# Fitting a minibinder to an HNH nuclease domain-containing protein

How does a small protein grip a surface where greasy and polar groups lie side by side? This site, on an HNH nuclease domain-containing protein from a Gammaproteobacteria bacterium, mixes methionines and valines with arginines, glutamines and exposed backbone. A binder has to cover the nonpolar patches without leaving buried polar groups short of partners. Nothing here was measured: every structure and every effect on binding is a prediction.

Target sequence: MMTPRQQRLHAMTQQTHDSNCWIWQGQVSNSGYGRVMETQPDRSTKMVSAQTASYHAFVGAVPDGHLVRQRCGQRLCINPDHLELLAV

Starting binder, 94 residues: SDKEFEFLVPLDDNITVSGMGGPDGKAYAFINNKNGKPVFPGNDPDTDEPVTKEQVQKMIDYVDSYDSPNKDEAKAMLQALLDFIDEMEAEAQS

Backbone model:
């Protein structure tokens, strides 16, 4: 059973049958990545990448010095099974 | 409150209007083609800055000039975003 946030993120995607990617349909950056608003624990809001928002909603926190990357190679995919942490 | 406001309205096969508003009264709105490039002047798809109500009104005017069967829906949702911003600001002041 998905949380309301998880449901909203999934609803903003089109799921592909062949790769099971969740292709982001919302705002797209100049670099071709999804962008979405995220409410922070202090109730402030900021724009974050759609894959980071999906990781937060489905998987957990992103440690300092890391970013979220698609292992599937699709920049617009936010399927949590296709996301990984990259140390930077 | 924990209210969030989000919408996405396609104007045609290539152009979408999207908007988002959060419980702190900040809002973001975009008119972009499906490759993410802006079609509305001054609407940087990479901005981290919230939109002002003046900018949202300019987007309404732009959408009004656009020839799309969905323009009335897009205008209504942008107006609802303005109303949401006012509601959240009023809650923060009370």
């Amino acid at each position: 059973m998905m949380t309301p946030r998880q449901q909203r993120l999934h609803a903003m995607t089109q799921q592909t049958h062949d790769s099971n990617c969740w292709i982001w349909q919302g705002q797209v950056s100049n670099s071709g990545y999804g962008r979405v608003m995220e409410t922070q624990p202090d109730r402030s809001t900021k724009m974050v990448s759609a894959q980071t928002a999906s990781y937060h909603a489905f998987v957990g926190a992103v440690p300092d010095g890391h970013l979220v990357r698609q292992r599937c190679g699709q920049r617009l995919c936010i399927n949590p099974d296709h996301l990984e942490l990259l140390a930077v | 409150s924990d209210k969030e406001f989000e919408f996405l309205v396609p104007l045609d096969d290539n152009i979408t209007v999207s908007g988002m508003g959060g419980p702190d009264g900040k809002a973001y709105a975009f008119i972009n083609n499906k490759n993410g490039k802006p079609v509305f002047p001054g609407n940087d798809p990479d901005t981290d800055e919230p939109v002002t109500k003046e900018q949202v009104q300019k987007m309404i005017d732009y959408v009004d000039s656009y020839d799309s069967p969905n323009k009335d829906e897009a205008k209504a949702m942008l107006q609802a975003l303005l109303d949401f911003i006012d509601e959240m600001e009023a809650e923060a002041q009370s």

The starting binder lays its strands against target M12, Q27, M37 and M47, while its loops reach polar residues around them. Each step alters the best design so far and is compared with it. Changes always refer to the binder, and target residues are labelled as such.

## Step 1

Q: What does E6S do in the first strand?

A: Predicted affinity increases, and the change is kept. E6 forms salt bridges with target R5 and R8, whereas serine only grazes R8. Binder F30 also loses its contact with target M47. Lost contacts do not explain a gain, but exposed salt bridges may be worth little when water solvates both charges well.

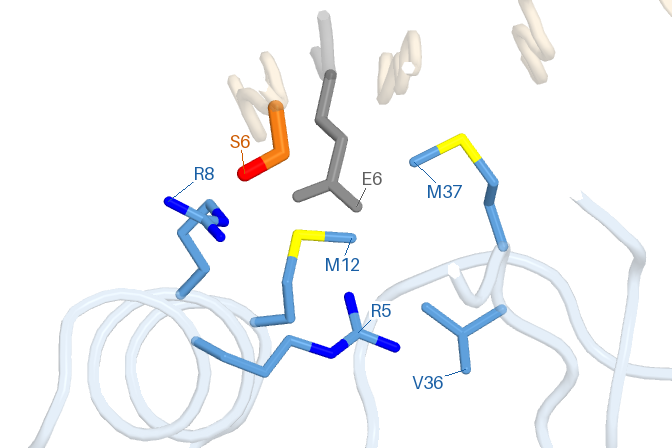
E6S beside target R5, R8, M12, V36 and M37, with the old side chain gray, the new one orange and target residues blue. In every panel, a dashed line is a polar contact in that particular model; the text follows the consensus of the predictions, so the two can differ.

## Step 2

Q: How does the second strand take G21V?

A: The modelled interaction gets much weaker, so G21 stays. Both residues only brush target M37, while binder F30 and D46 gain contacts with target M47 and S29. The cause may lie within the binder, where a side chain could crowd its neighbours or strain the backbone.

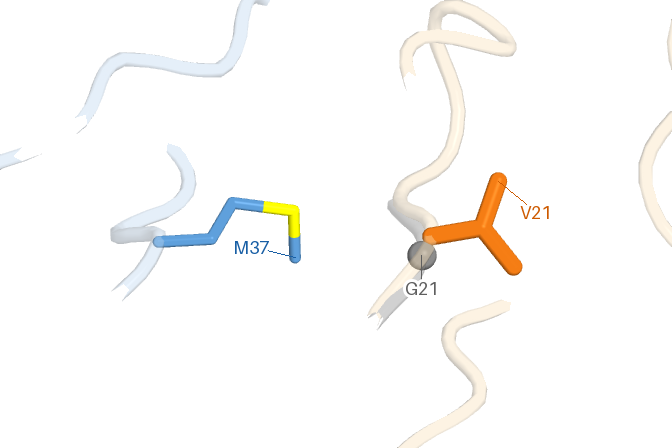
G21V near target M37.

## Step 3

Q: What follows from F5M+M20E+F40G, in the first strand, the second strand and a loop?

A: This is a better predicted binder, and all three changes carry forward. M20 rests against target V36 and M37; E20 keeps the M37 contact and adds a hydrogen bond to its backbone. Binder Y28 and K34 gain hydrogen bonds to target T45 and Q25, while T47 loses one to target R35.

Positions 5 and 40 have no lasting target contact before or after. Glutamate plausibly suits an exposed strand backbone, but no change can take sole credit.

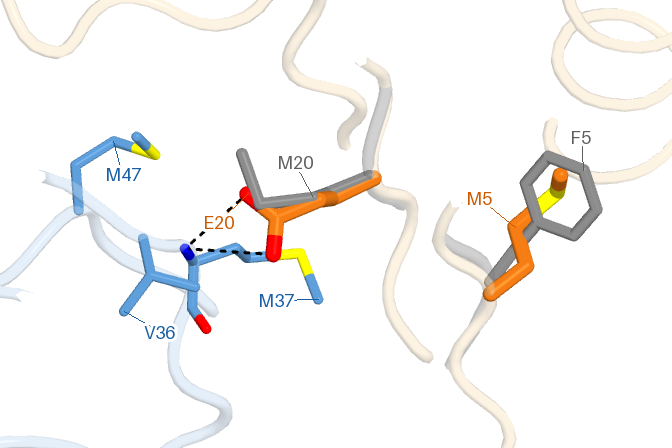
M20E and F5M, shown with target V36, M37 and M47.

## Step 4

Q: What happens with L8Y in the first strand?

A: Predicted affinity decreases sharply, and L8 is retained. Leucine lies against target M12 and Q25, but tyrosine reaches only M12. Binder E4 stops packing against target R8 and M37, and Y28 loses its bond to target T45. New loop bonds to target V28 and S29 do not make up the difference, suggesting that the ring fits this spot poorly.

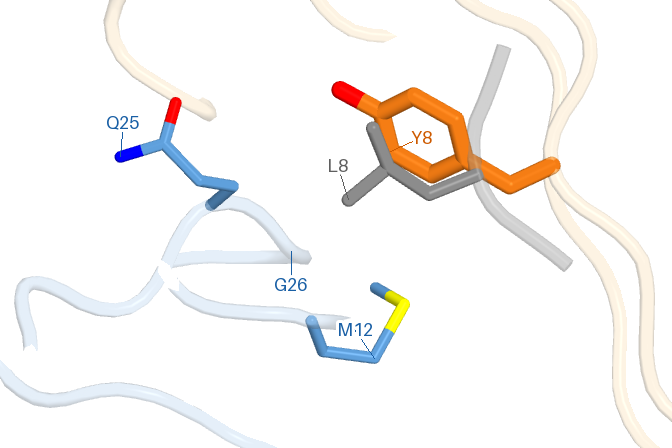
L8Y with target M12, Q25 and G26.

## Step 5

Q: How does S18T+Y28F fare, in the second and third strands?

A: It is predicted to bind worse and is set aside. Threonine's extra methyl group settles against target M12, which serine only skims. F28 still covers target M37 and M47 but lacks the hydroxyl that bonds to target T45. The contacts of binder F30 with target M47 and K34 with target Q25 also go.

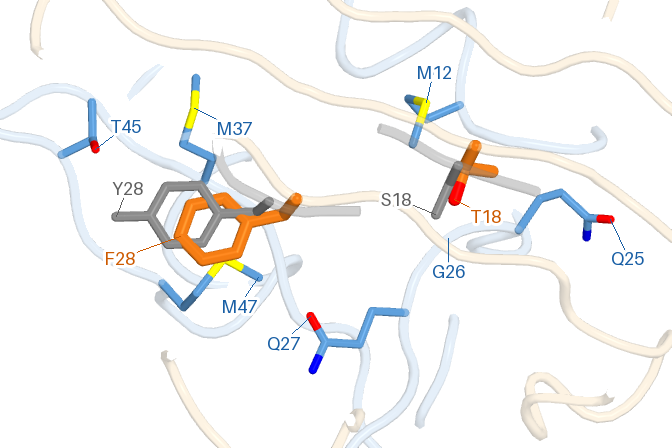
Y28F and S18T among target M12, Q25, G26, Q27, M37, T45 and M47.

## Step 6

Q: And Y28F by itself?

A: Predicted affinity is much lower, so tyrosine stays. Again the ring keeps target M37 and M47 but gives up the bond to target T45, and binder K34 lets go of target Q25. Removing the hydroxyl is evidently costly in this setting. The milder loss in step 5 suggests that S18T cushions it.

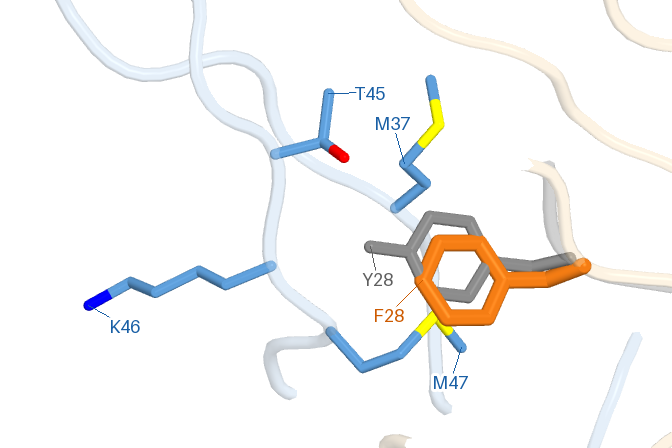
Y28F facing target M37, T45, K46 and M47.

## Step 7

Q: What comes of Y28F+N32H+E54A, which alters the third strand and the first helix?

A: The result is a poorer predicted binder and is dropped. The bond from position 28 to target T45 is missing once more. H32 sits against target G26 as asparagine does, and position 54 has no steady contact either way. Binder G36 and K37 gain bonds to the target backbone at V28 and S29, which may be why the loss is smaller than with Y28F alone.

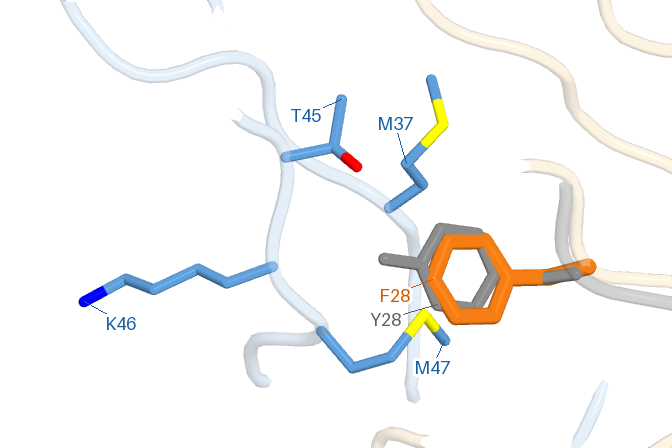
Y28F with target M37, T45, K46 and M47.

## Step 8

Q: What about P10K+Y28F+N32H, in the first and third strands?

A: The modelled interaction gets weaker, leaving the step 3 design in place. Unlike proline, K10 reaches the target, hydrogen-bonding to Q25, although binder K34 loses its own bond there. H32 lies on target G26, and F28 again cannot bond to target T45. The companion changes seem to offset only part of the cost of Y28F.

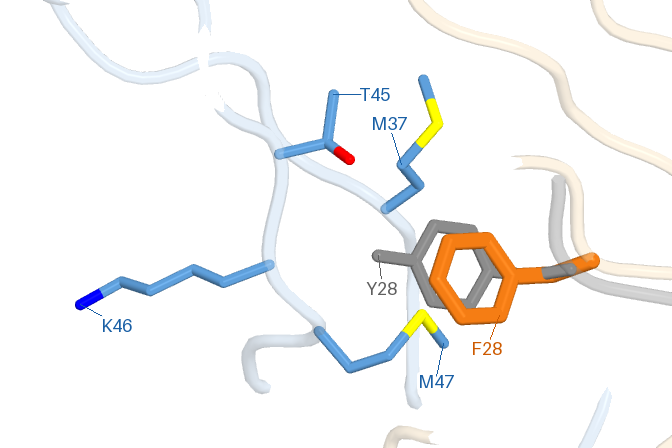
Y28F alongside target M37, T45, K46 and M47.

## Step 9

Q: How does the third strand respond to Y28W+F30I?

A: Predicted affinity is higher, and this becomes the best design so far. Tryptophan covers target M37 and M47 and packs against T45, in place of tyrosine's hydrogen bond. The smaller I30 keeps target Q27 but releases M47. Binder G36 and N43 gain bonds to target V28 and Q27.

A larger ring next to a smaller neighbour may share the space more comfortably, though this step cannot separate the two changes.

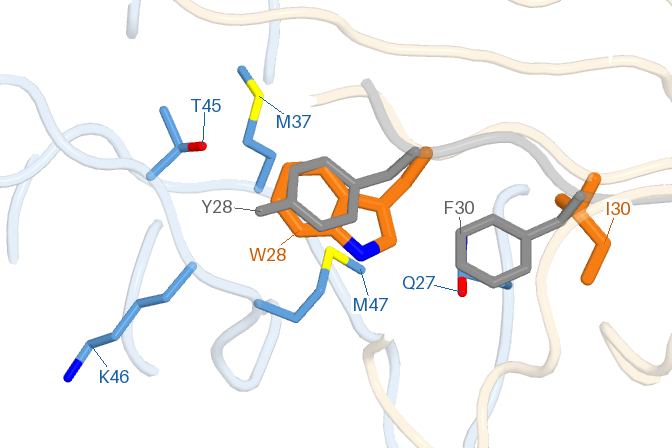
Y28W and F30I against target Q27, M37, T45, K46 and M47.

## Step 10

Q: What does G21Y bring to the second strand?

A: It is predicted to bind far worse and is discarded. Tyrosine, like glycine, hardly meets target M37, and no other contact shifts, so the interface offers no explanation. Since valine also fares badly, this position probably needs glycine's small size or backbone freedom.

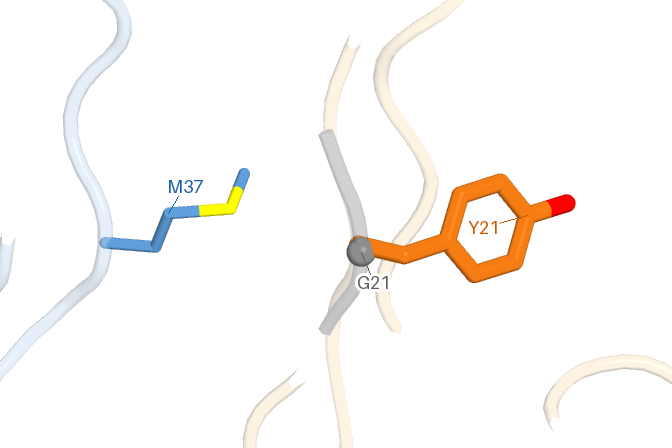
G21Y near target M37.

## Step 11

Q: What is the effect of W28F+I30F+Y62W, in the third strand and first helix?

A: Predicted affinity decreases greatly, and none of these is kept. F28 holds target M37 and M47 but no longer reaches T45. F30 rests on target Q27 as isoleucine does, yet binder N43 loses its bond to that glutamine. Position 62 has no steady target contact in either form.

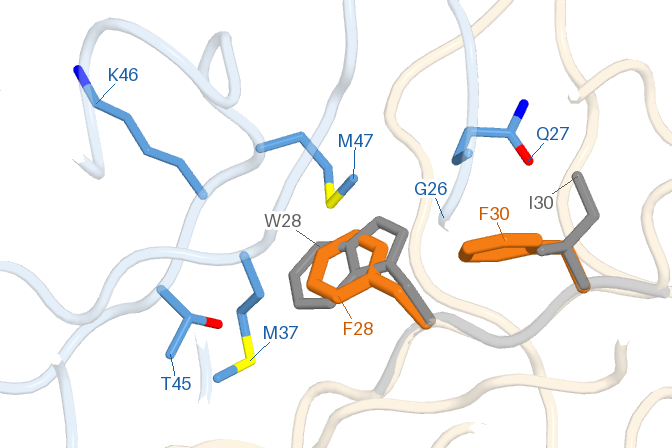
W28F and I30F with target G26, Q27, M37, T45, K46 and M47.

## Step 12

Q: And W28F+Y62W, with I30 left in place?

A: Predicted affinity is about the same, so the step 9 design stands. F28 again gives up target T45 and W62 stays off the interface, but binder N43 keeps its bond to target Q27.

Only position 30 differs from step 11, which pins that large loss on I30F in this background. Contact with target T45 also appears dispensable here, so the cost of phenylalanine at 28 depends on the rest of the binder.

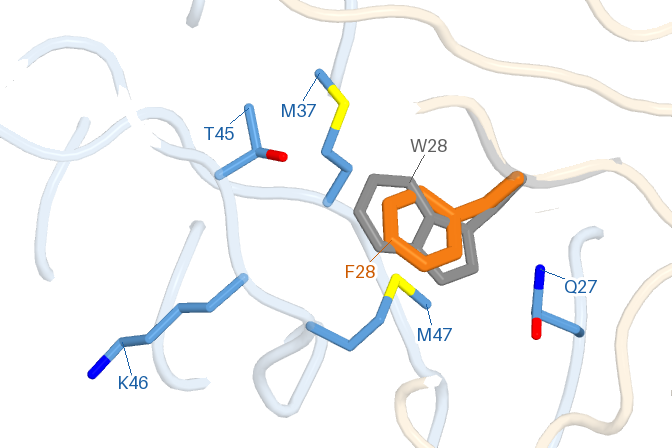
W28F with target Q27, M37, T45, K46 and M47.

## Step 13

Q: Where does S18T+S94Q lead, in the second strand and at the C-terminus?

A: The modelled interaction is essentially unchanged, and the pair is not adopted. T18 again rests on target M12, which serine only brushes, while position 94 has no steady contact before or after. A new nonpolar contact need not bring a gain.

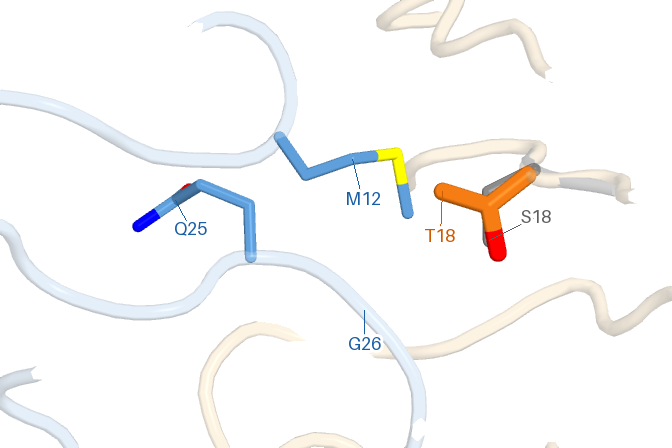
S18T beside target M12, Q25 and G26.

## Step 14

Q: How does E20L+P23H+N43Y fare, in the second strand and two loops?

A: This is a far poorer predicted binder and is abandoned. No reliable bound arrangement emerges, so the new contacts are unknown. The changes replace E20, which bonds to the backbone of target M37; P23, which lies against target T39 and R43; and N43, which bonds to target Q27. Any or all could be responsible.

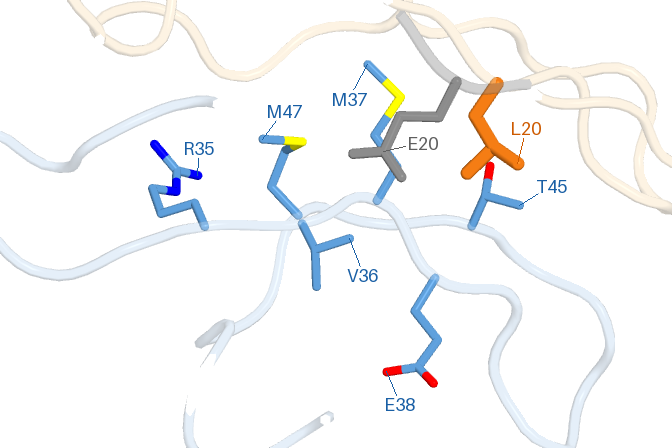
E20L with target R35, V36, M37, E38, T45 and M47.

## Step 15

Q: What does I30W do in the third strand?

A: Predicted affinity is far lower, so isoleucine remains. Tryptophan keeps the packing on target Q27, adds a hydrogen bond to it and reaches target M47. Elsewhere, however, binder P23 leaves target R43, and G36 and D46 lose bonds to the target backbone at V28 and N30. Together with step 11, this suggests that a bulky ring here unsettles the surrounding loops.

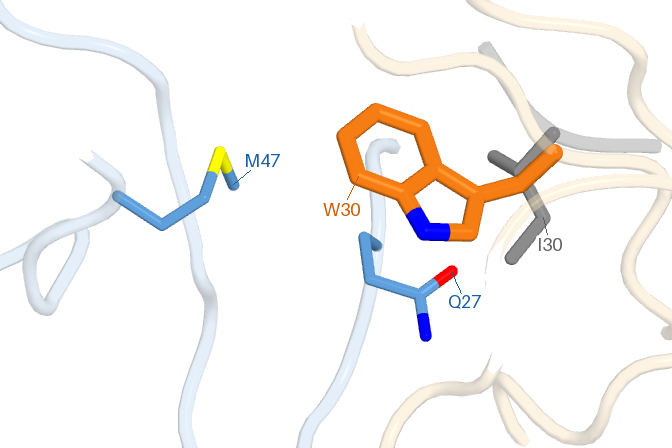
I30W with target Q27 and M47.

## Step 16

Q: What results from P10K+S18T+N32H, one change in each of three strands?

A: The modelled interaction gets stronger, and all three are kept. K10 lightly touches target Q14 and Q25, where proline has no steady contact, and T18 packs against target M12. H32 trades asparagine's bond to the backbone of target Q25 for packing on G26, and binder P45 gains target V28.

S18T brings no gain in step 13, so the benefit may come from the other two changes or from the combination.

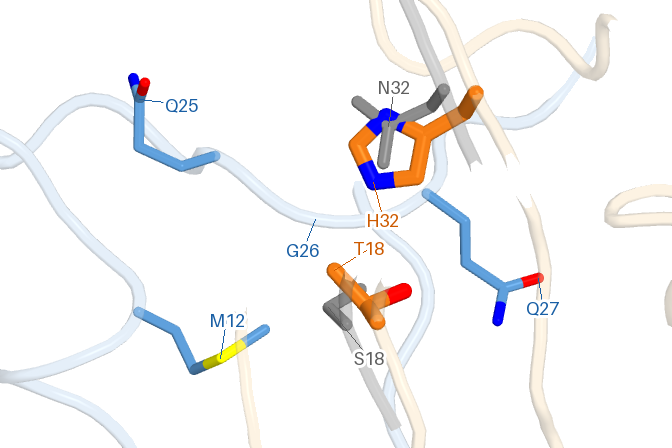
N32H and S18T near target M12, Q25, G26 and Q27.

## Step 17

Q: What happens with L8Y+E20M+K26L, also spread over three strands?

A: The variant is predicted to bind much worse and is not kept. Y8 touches target M12 and Q25, as leucine does. M20 spreads over target Q27, V36, M37 and M47 but loses glutamate's backbone bond. Position 26 only skims target T45 either way, and binder W28 loses target K46.

L8Y is a suspect, given step 4, as is the missing hydrogen bond, but their shares cannot be separated.

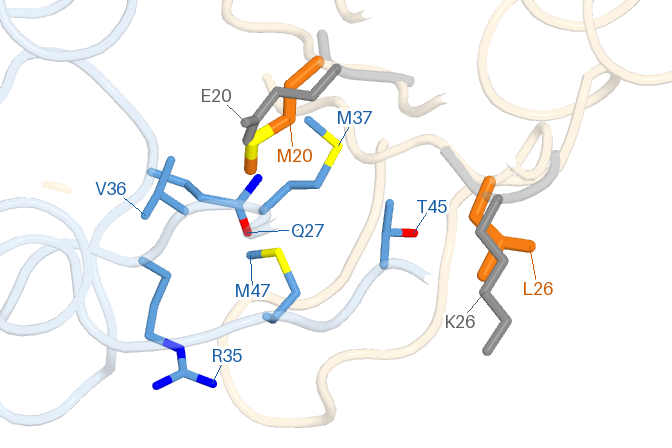
E20M and K26L with target Q27, R35, V36, M37, T45 and M47.

## The resulting design

The best design overall comes from step 16 and carries F5M+E6S+P10K+S18T+M20E+Y28W+F30I+N32H+F40G. Its predicted affinity is far higher than that of the starting binder, and its interface is modelled with confidence.

Final sequence: SDKEMSFLVKLDDNITVTGEGGPDGKAWAIIHNKNGKPVGPGNDPDTDEPVTKEQVQKMIDYVDSYDSPNKDEAKAMLQALLDFIDEMEAEAQS

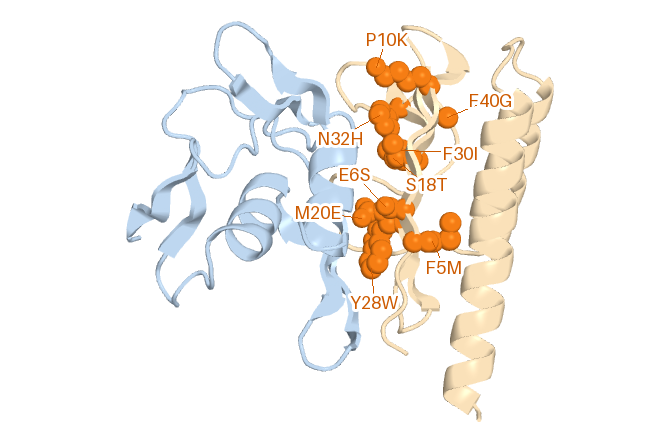
The whole final complex, with the target pale blue, the binder pale orange and side chains that differ from the start as orange spheres.

## What this target wants from a binder

The predictions favor an aromatic ring at binder position 28 over target M37 and M47, best as tryptophan paired with a compact isoleucine at 30 against target Q27. They favor leucine at 8 on target M12 and Q25, glycine at 21 and serine at 6. Glutamate at 20, bonding to the backbone of target M37, and the set K10, T18 and H32 are also favored, though only as parts of combined changes.

A polar rim completes the modelled interface. Binder D2, E4 and D48 pair with target R43, R8 and R35, while D24, N43 and D46 hydrogen-bond to target T45, Q27 and N30. Binder G36 and K37 hold the target backbone at V28 and S29. Most of these positions are never varied, so their individual worth is unknown.

The predictions argue against tyrosine at 8, valine or tyrosine at 21, a large ring at 30 once isoleucine is in place, and phenylalanine at both 28 and 30. Above all, they favor side chains that fit with their neighbours over those that merely touch more of the target.